Target: a thioredoxin family protein from Candidatus Cloacimonadota.

Target sequence: MEEIKVLGSGCTKCKMLFDNAKKAAAMSTKPVSVEYVDDIDKILDFGIMVTPALVINKKVVAAGKVLSAQKILEMLN

Starting minibinder sequence: SEEKRRFREFFLRKIESYKEFFRRRGNERMVKILEKAERVFERAMEEDDDDFDYDAALEFLEWIVRRA

A model of the two together, with the target as the first chain:
Amino acid sequence: MEEIKVLGSGCTKCKMLFDNAKKAAAMSTKPVSVEYVDDIDKILDFGIMVTPALVINKKVVAAGKVLSAQKILEMLN
Amino acid sequence: SEEKRRFREFFLRKIESYKEFFRRRGNERMVKILEKAERVFERAMEEDDDDFDYDAALEFLEWIVRRA
């Protein structure tokens, strides 16, 4: 199972990235879970000092930027 | 770069000021969160950083403090 986490404060960019992650999950041929994380300690445990951030299978793949659903889908495959 | 060095010094002083504020109020939970944030920030400053977003880091720090 592929796991996507979006780390965010609830800002506009954070919501956009979360929406794009959900779209990418819906486009995927593999089962994909998507979680939004706004717990400060958990975000810091990933080594993040900016939001939003994108985590795929426990690895931070982007921070401080909003990736398109298509780009996220490419990272899942 | 000189800008990165100046920002690092500014940001670390800001974190230390917040840690002292919460320490004086007995909020050890927030002090520990800020200590962790400081370590994460210092590691970020050691990496290749042409595109580090200083404003986003400040916004994130203020978000942490606001949730205290």
């Amino acid at each position: 199972m592929e796991e996507i986490k979006v780390l965010g404060s609830g800002c506009t960019k954070c919501k956009m990235l979360f929406d794009n992650a959900k779209k990418a999950a819906a486009m995927s041929t593999k089962p994909v879970s998507v979680e939004y994380v706004d717990d400060i300690d958990k975000i810091l445990d990933f080594g993040i000092m900016v939001t939003p951030a994108l985590v795929i299978n426990k690895k931070v793949v982007a921070a401080g930027k909003v990736l398109s659903a298509q780009k996220i889908l490419e990272m899942l495959n | 770069s000189e800008e990165k060095r100046r920002f690092r010094e500014f940001f670390l002083r800001k974190i230390e000021s917040y840690k002292e504020f919460f320490r004086r109020r007995g909020n050890e939970r927030m002090v520990k969160i800020l200590e962790k944030a400081e370590r994460v920030f210092e590691r970020a400053m050691e990496e290749d950083d042409d595109d580090f977003d200083y404003d986003a880091a400040l916004e994130f720090l203020e978000w942490i403090v606001r949730r205290a």

All structures and binding outcomes here are computed predictions, and none has been measured in an experiment.

## Design 1: I33N+W63T

Binder I33, in helix 2, grazes target I40, D41 and L44, while W63, in helix 3, rests against target S9, D38, I40 and I43. Would I33N+W63T be predicted to lose grip on the target?

Result: Yes, its predicted grip loosens greatly, and the starting design remains the running best. N33 keeps the same light contacts, but T63 only brushes target S9. Losing the broad tryptophan ring is the likelier cause, though neither mutation is tested alone.

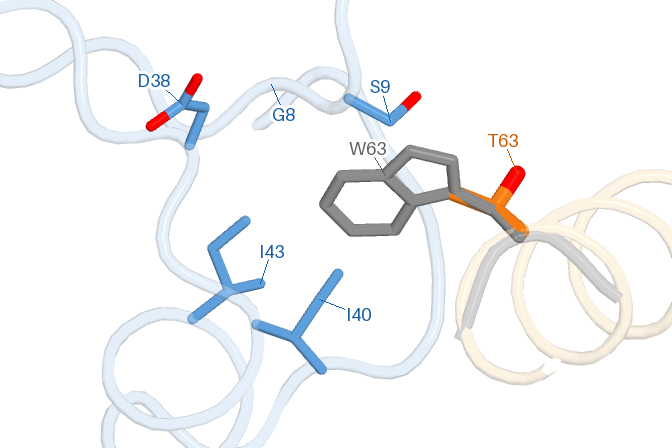
W63T, with the old side chain in gray, the new one in orange, and target G8, S9, D38, I40 and I43 in blue. Dashes in these pictures mark polar contacts in a single prediction; some don't hold up in repeat predictions, and the text doesn't count them.

## Design 2: K36L+A57G

Binder K36, in helix 2, forms salt bridges with target D41 and D45 and leans on L44. Binder A57, in helix 3, skims target M49 and V50. What does K36L+A57G do to affinity?

Result: It lowers predicted affinity and is dropped. L36 still meets target L44 but cannot pair with the aspartates, and a new bridge from binder R29 to D41 apparently does not compensate. G57 keeps its faint contacts, though glycine may also destabilize the helix.

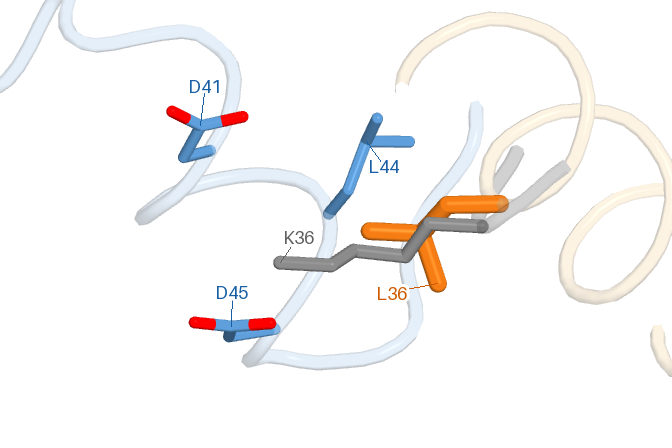
K36L beside target D41, L44 and D45.

## Design 3: V40I

Binder V40, in helix 2, nestles against target L44, G47, I48 and M49. Before V40I goes on an order sheet, does it hurt binding?

Result: Yes, predicted binding suffers, so valine stays. Isoleucine touches the same four residues, leaving the loss unexplained by contacts. The space may be too snug for an extra carbon.

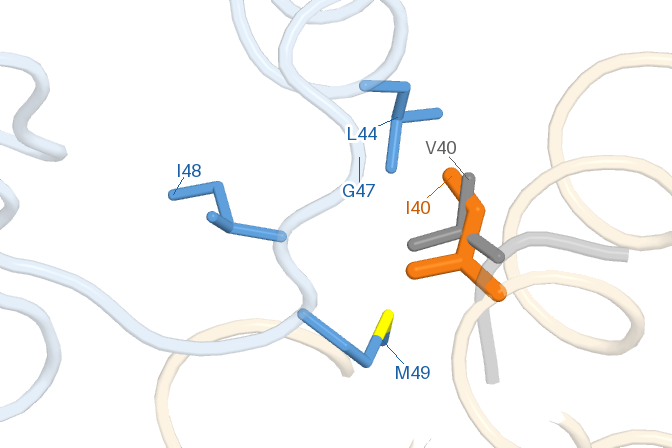
V40I among target L44, G47, I48 and M49.

## Design 4: K36R+W63K

Binder K36 pairs with target D41 and D45, and binder W63 covers target S9, D38, I40 and I43. How would K36R+W63K change engagement with the target?

Result: It weakens modelled engagement sharply, and neither mutation is kept. R36 retains both salt bridges and adds a hydrogen bond to the target D41 backbone. K63 bonds to the target D38 backbone and meets S9 and I40, but loses I43. A thin, charged chain is probably a poor substitute for a ring on this partly hydrophobic patch.

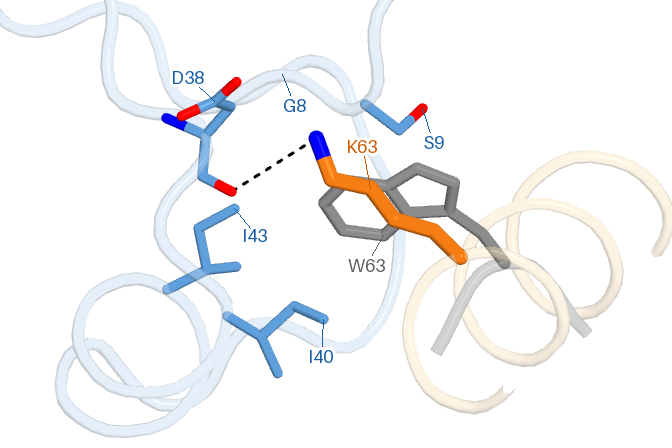
W63K with target S9, D38, I40 and I43.

## Design 5: A56L

Binder A56, in helix 3, sets its methyl group against target V50. If the A56L variant were made, would it lose grip?

Result: No, its predicted grip tightens, and it becomes the running best. L56 keeps target V50 and also reaches G64, so the longer side chain probably buries loop surface that alanine leaves open.

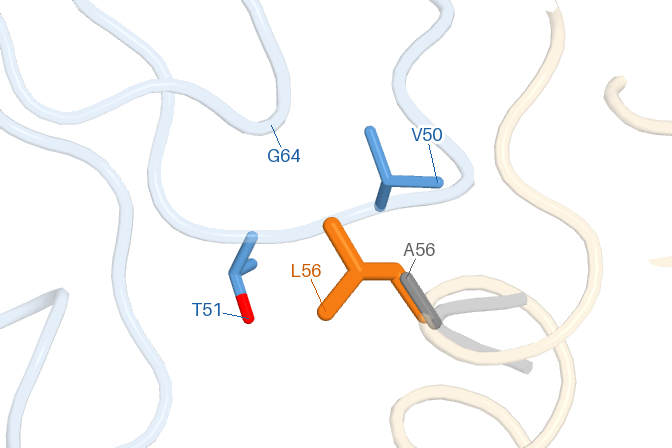
A56L near target V50, T51 and G64.

## Design 6: V40G+L56M

Binder V40 sits against target L44, G47, I48 and M49, while binder L56 spans target V50 and G64. What does V40G+L56M do to affinity?

Result: It lowers predicted affinity greatly and is discarded. G40 barely reaches target G47 and M49, and M56 trades target V50 for K13 while keeping G64. Binder W63 and R67 also lose hydrogen bonds to the target backbone. The gap left by valine plausibly matters, but the two mutations cannot be separated.

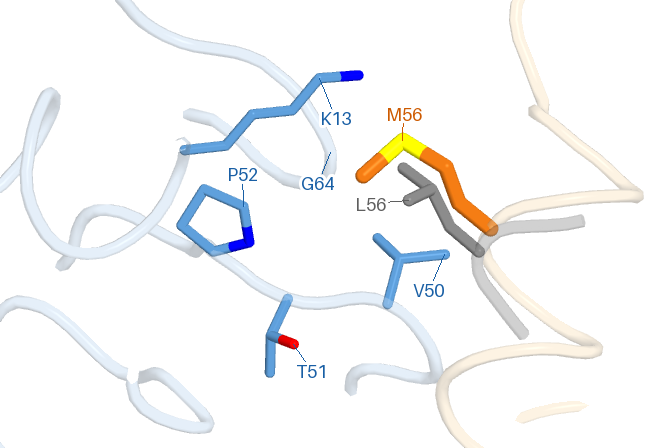
L56M with target K13, V50, T51, P52 and G64.

## Design 7: I33F+W63N

Binder I33 lies at the fringe of target I40, D41 and L44. In the running best, W63 both covers its patch and hydrogen-bonds to the target S9 backbone. Does I33F+W63N hurt binding?

Result: Yes, predicted binding suffers badly, and the pair is dropped. The binder cannot be placed reliably, so there are no new contacts to interpret. Removing the ring at 63 is again a suspect, although the bulkier F33 could contribute.

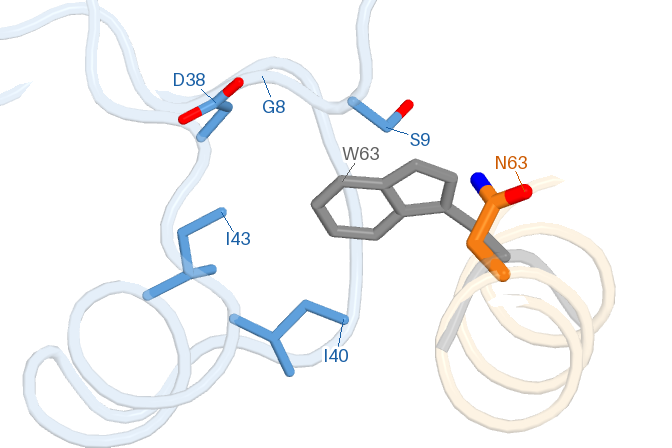
W63N and target S9, D38, I40 and I43.

## Design 8: A57V

Binder A57 makes only glancing contact with target M49 and V50. How would A57V change engagement?

Result: Predicted engagement is about the same, so alanine stays. V57 settles against target M49 and binder F60 gains target V50, but W63 loses its hydrogen bond to target S9. These changes may cancel.

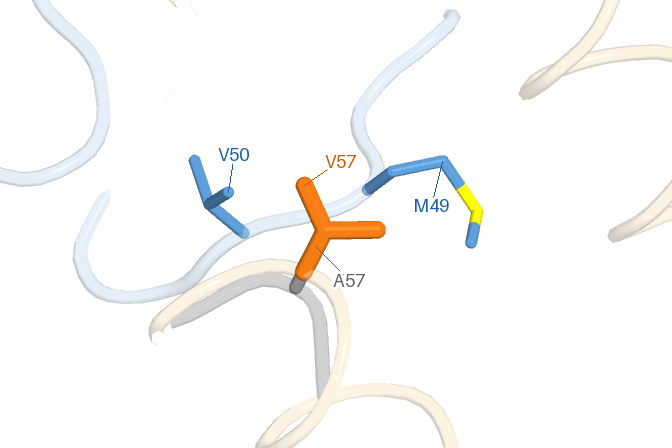
A57V beside target M49 and V50.

## Design 9: W63H

Binder W63 lies across target S9, D38, I40 and I43 and bonds to the S9 backbone. Would the W63H variant lose grip?

Result: No, its predicted grip stays about the same, and the running best keeps tryptophan. H63 holds target S9 and I40, although the hydrogen bond and several other contacts disappear. Set beside the threonine, lysine and asparagine designs, this suggests that a flat aromatic ring matters more than tryptophan's full size.

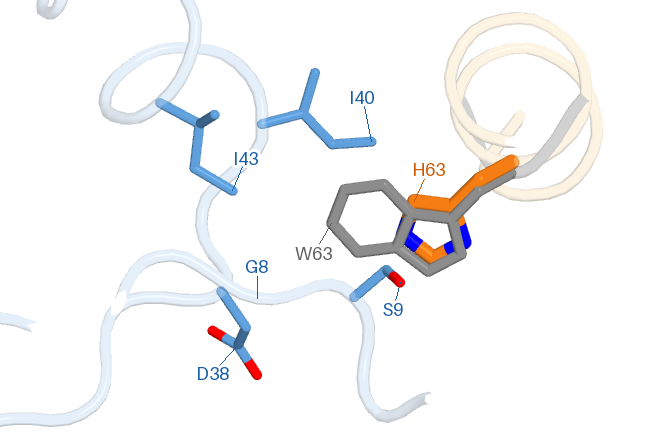
W63H against target S9, D38, I40 and I43.

## Design 10: L56V

Binder L56 touches both V50 and G64 in the target's loops. What does L56V do to affinity?

Result: It lowers predicted affinity steeply, so leucine stays. V56 keeps target V50 but falls short of G64. Lost reach may be only part of so large a drop, since valine also branches close to the backbone and suits a helix less well than leucine or alanine.

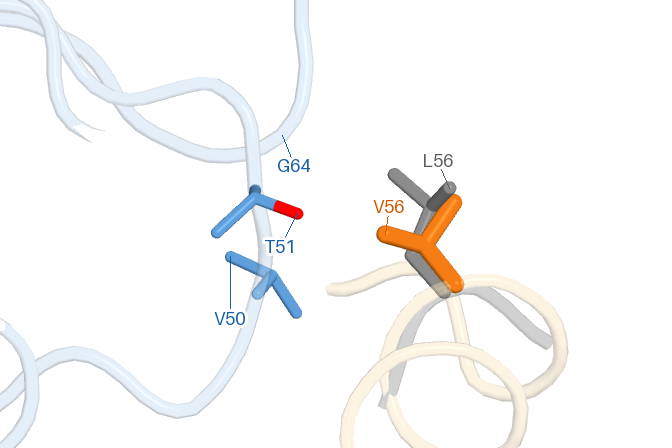
L56V near target V50, T51 and G64.

## Design 11: K36L+F60R

Binder K36 bridges to target D41 and D45, while F60, in helix 3, presses on target I43, L44, M49 and T51. Before anyone orders K36L+F60R, does it hurt binding?

Result: Yes, predicted binding suffers severely, and the design is set aside. No dependable bound arrangement emerges. Leucine cannot form salt bridges, and arginine would bring a charge into a largely hydrophobic patch, so both mutations may contribute.

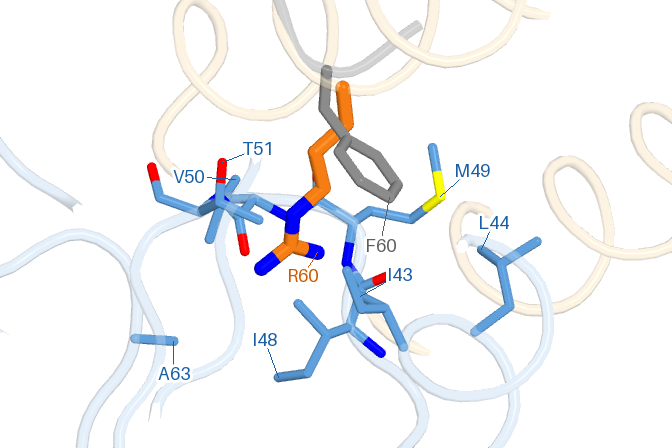
F60R, with the variant overlaid on the earlier design's pose, among target I43, L44, M49, V50 and T51.

## Design 12: K32R+R67Q

Binder K32, in helix 2, has no lasting contact with the target. R67, in helix 3, leans on target I40 and hydrogen-bonds to the D38 backbone. How would K32R+R67Q change engagement?

Result: It strengthens predicted engagement, and both mutations join A56L in the running best. R32 still makes no steady contact, Q67 keeps target I40 without the hydrogen bond, and binder F52 gains target V50. These contacts do not clearly explain the gain or show which mutation supplies it.

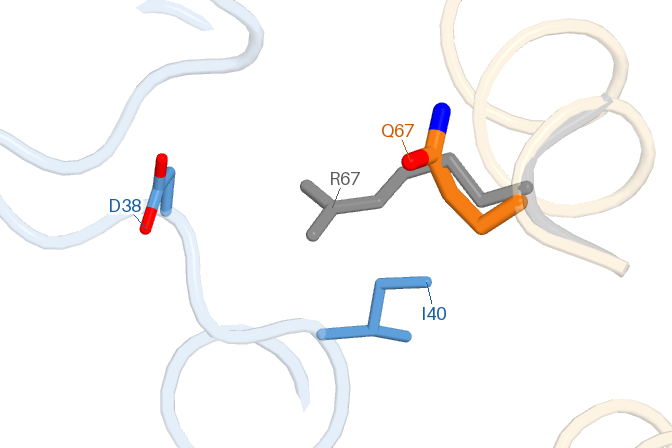
R67Q beside target D38 and I40.

## Design 13: F60L

The ring of binder F60 contacts target I43, L44, M49 and T51. If the F60L variant were made, would it lose grip?

Result: No, its modelled grip is essentially unchanged, and phenylalanine is retained. L60 gives up target I43 and L44, keeps M49 and T51, and picks up V50. The site seems to accept more than one sizeable hydrophobic shape.

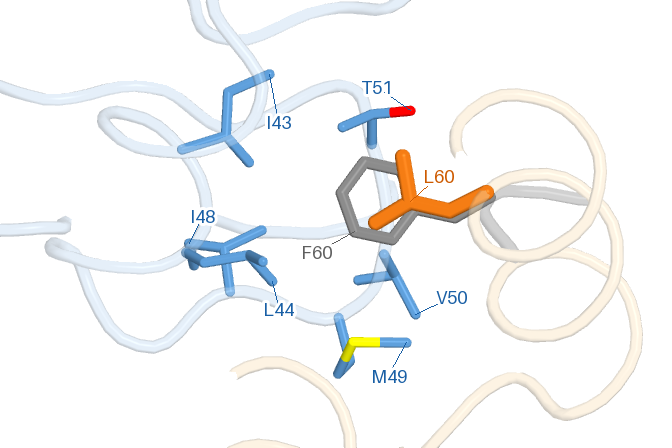
F60L among target I43, L44, M49, V50 and T51.

## Design 14: D48E+L56A

Binder D48 sits in a loop without steady target contact, and binder L56 meets target V50 and G64. What does D48E+L56A do to affinity?

Result: It lowers predicted affinity and is not kept. E48 remains out of contact, while A56 holds only target V50. This mirrors design 5 and points to the loss of leucine's reach as the likely cause.

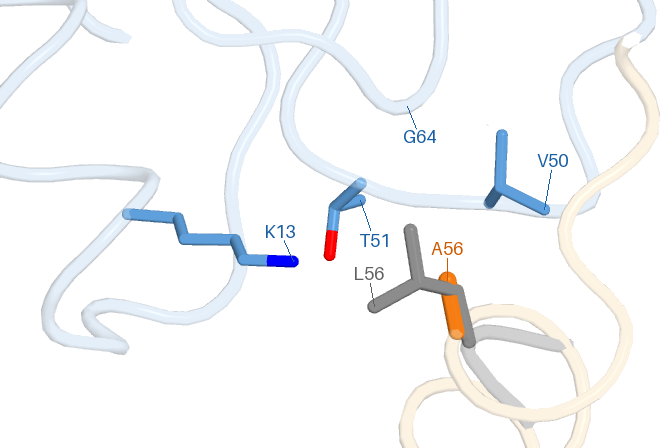
L56A with target K13, V50, T51 and G64.

## Design 15: A44I+F52L

Binder A44, in helix 2, makes no consistent contact, while binder F52, in a loop, rests on target M49 and V50. Would A44I+F52L hurt binding?

Result: No, it helps predicted binding, and both mutations enter the running best. Binder I44 now lies against target I48 and M49, whereas L52 only brushes M49 and V50. The added hydrophobic contact at 44 probably outweighs the losses, which include the W63 hydrogen bond, but no design isolates it.

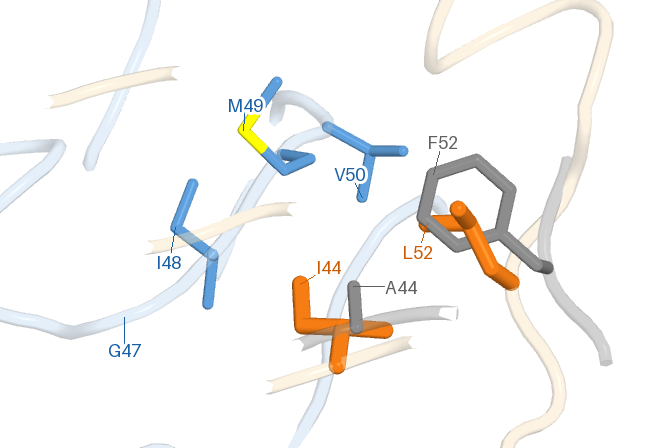
A44I+F52L with target G47, I48, M49 and V50.

## Design 16: K36R+F41M

In binder helix 2, K36 pairs with target D41 and D45 and touches L44, while F41 meets target M49. How would K36R+F41M change engagement?

Result: It leaves predicted engagement about the same, and the running best stands. R36 preserves both bridges and adds a hydrogen bond to the target D41 backbone, while M41 still meets target M49. Each replacement seems to supply the chemistry of the original.

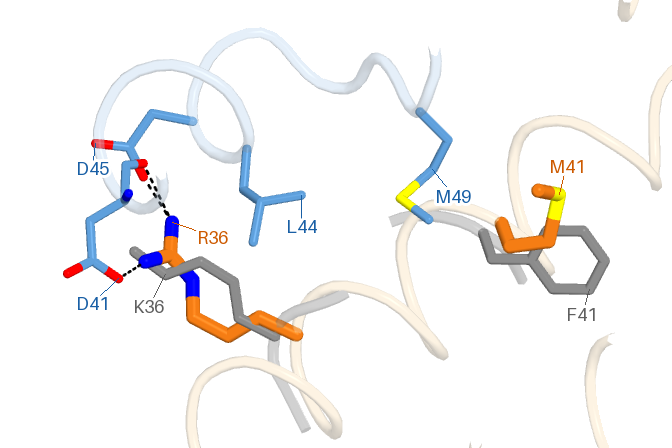
K36R+F41M with target D41, L44, D45 and M49.

## Design 17: A57V

In the updated running best, binder A57 still only skims target M49 and V50. Would A57V loosen the grip in this setting?

Result: No, the predicted grip holds about level, and alanine stays. Binder V57 and A37 both gain contact with target M49, and K36 bonds to the target D41 backbone. M49 may already be covered well enough that more contact adds little.

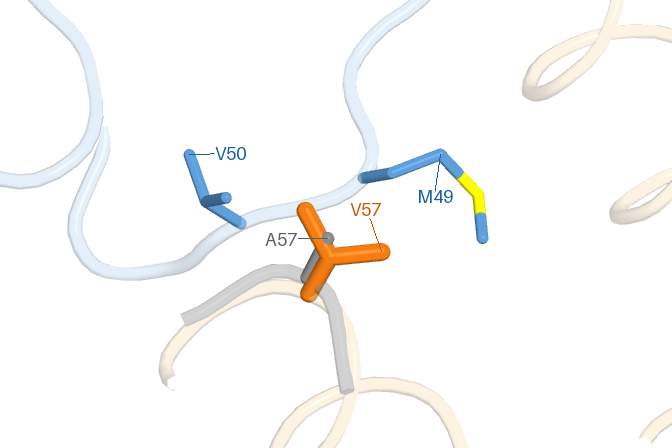
A57V next to target M49 and V50.

## Design 18: F11P+D53S

Binder F11, in helix 1, reaches target M49, and binder D53, in a loop, grazes target V50. What does F11P+D53S do to affinity?

Result: It lowers predicted affinity greatly and is dropped. P11 has no steady target contact, while S53 still grazes V50. Proline is the likelier cause, since it removes an aromatic contact and tends to break helices, though it is not tested alone.

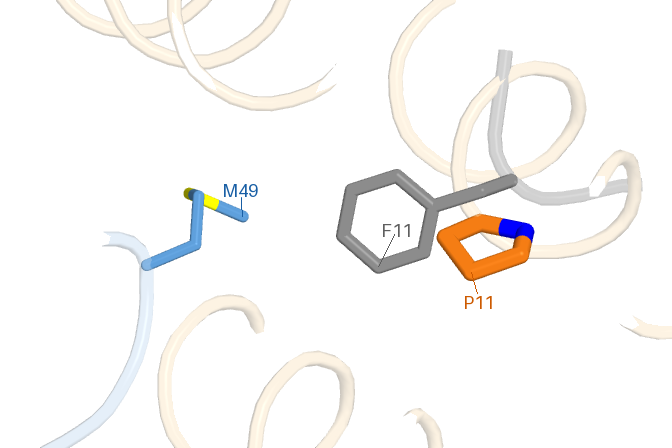
F11P beside target M49.

## What the predictions favor

The overall best is design 15, which carries K32R+A44I+F52L+A56L+R67Q. It is predicted to bind far better than the start, with a confidently modelled interface.

Final sequence: SEEKRRFREFFLRKIESYKEFFRRRGNERMVRILEKAERVFERIMEEDDDDLDYDLALEFLEWIVRQA

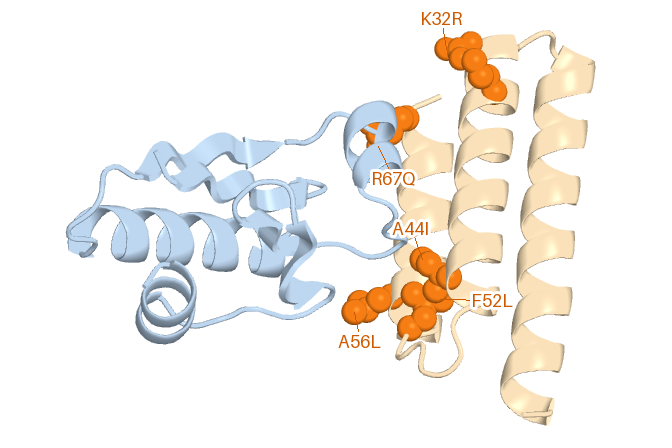
The final complex, with the target in pale blue, the binder in pale orange, and side chains that differ from the start as orange spheres.

The predictions favor a hydrophobic binder face fitted around target L44 and the loop from G47 to T51. Binder F11, V40, F41, I44 and F60 surround target M49, and binder A37 rests on target L44. Valine is preferred at binder position 40, and leucine at 56, where it spans target V50 and G64. Position 60 accepts phenylalanine or leucine, and 41 appears to tolerate methionine.

Beside this core, the predictions favor a positive side chain at binder 36, facing target D41 and D45, and an aromatic ring at 63, tryptophan or histidine, over target S9 and I40. Binder I64 and Q67 also cover target I40. The gains from A44I+F52L and K32R+R67Q are shown only as pairs.

The clearest mutations to avoid are V40I and L56V. Paired mutations also argue against glycine at 40, proline at 11, a charge at 60, losing the charge at 36 and losing the ring at 63.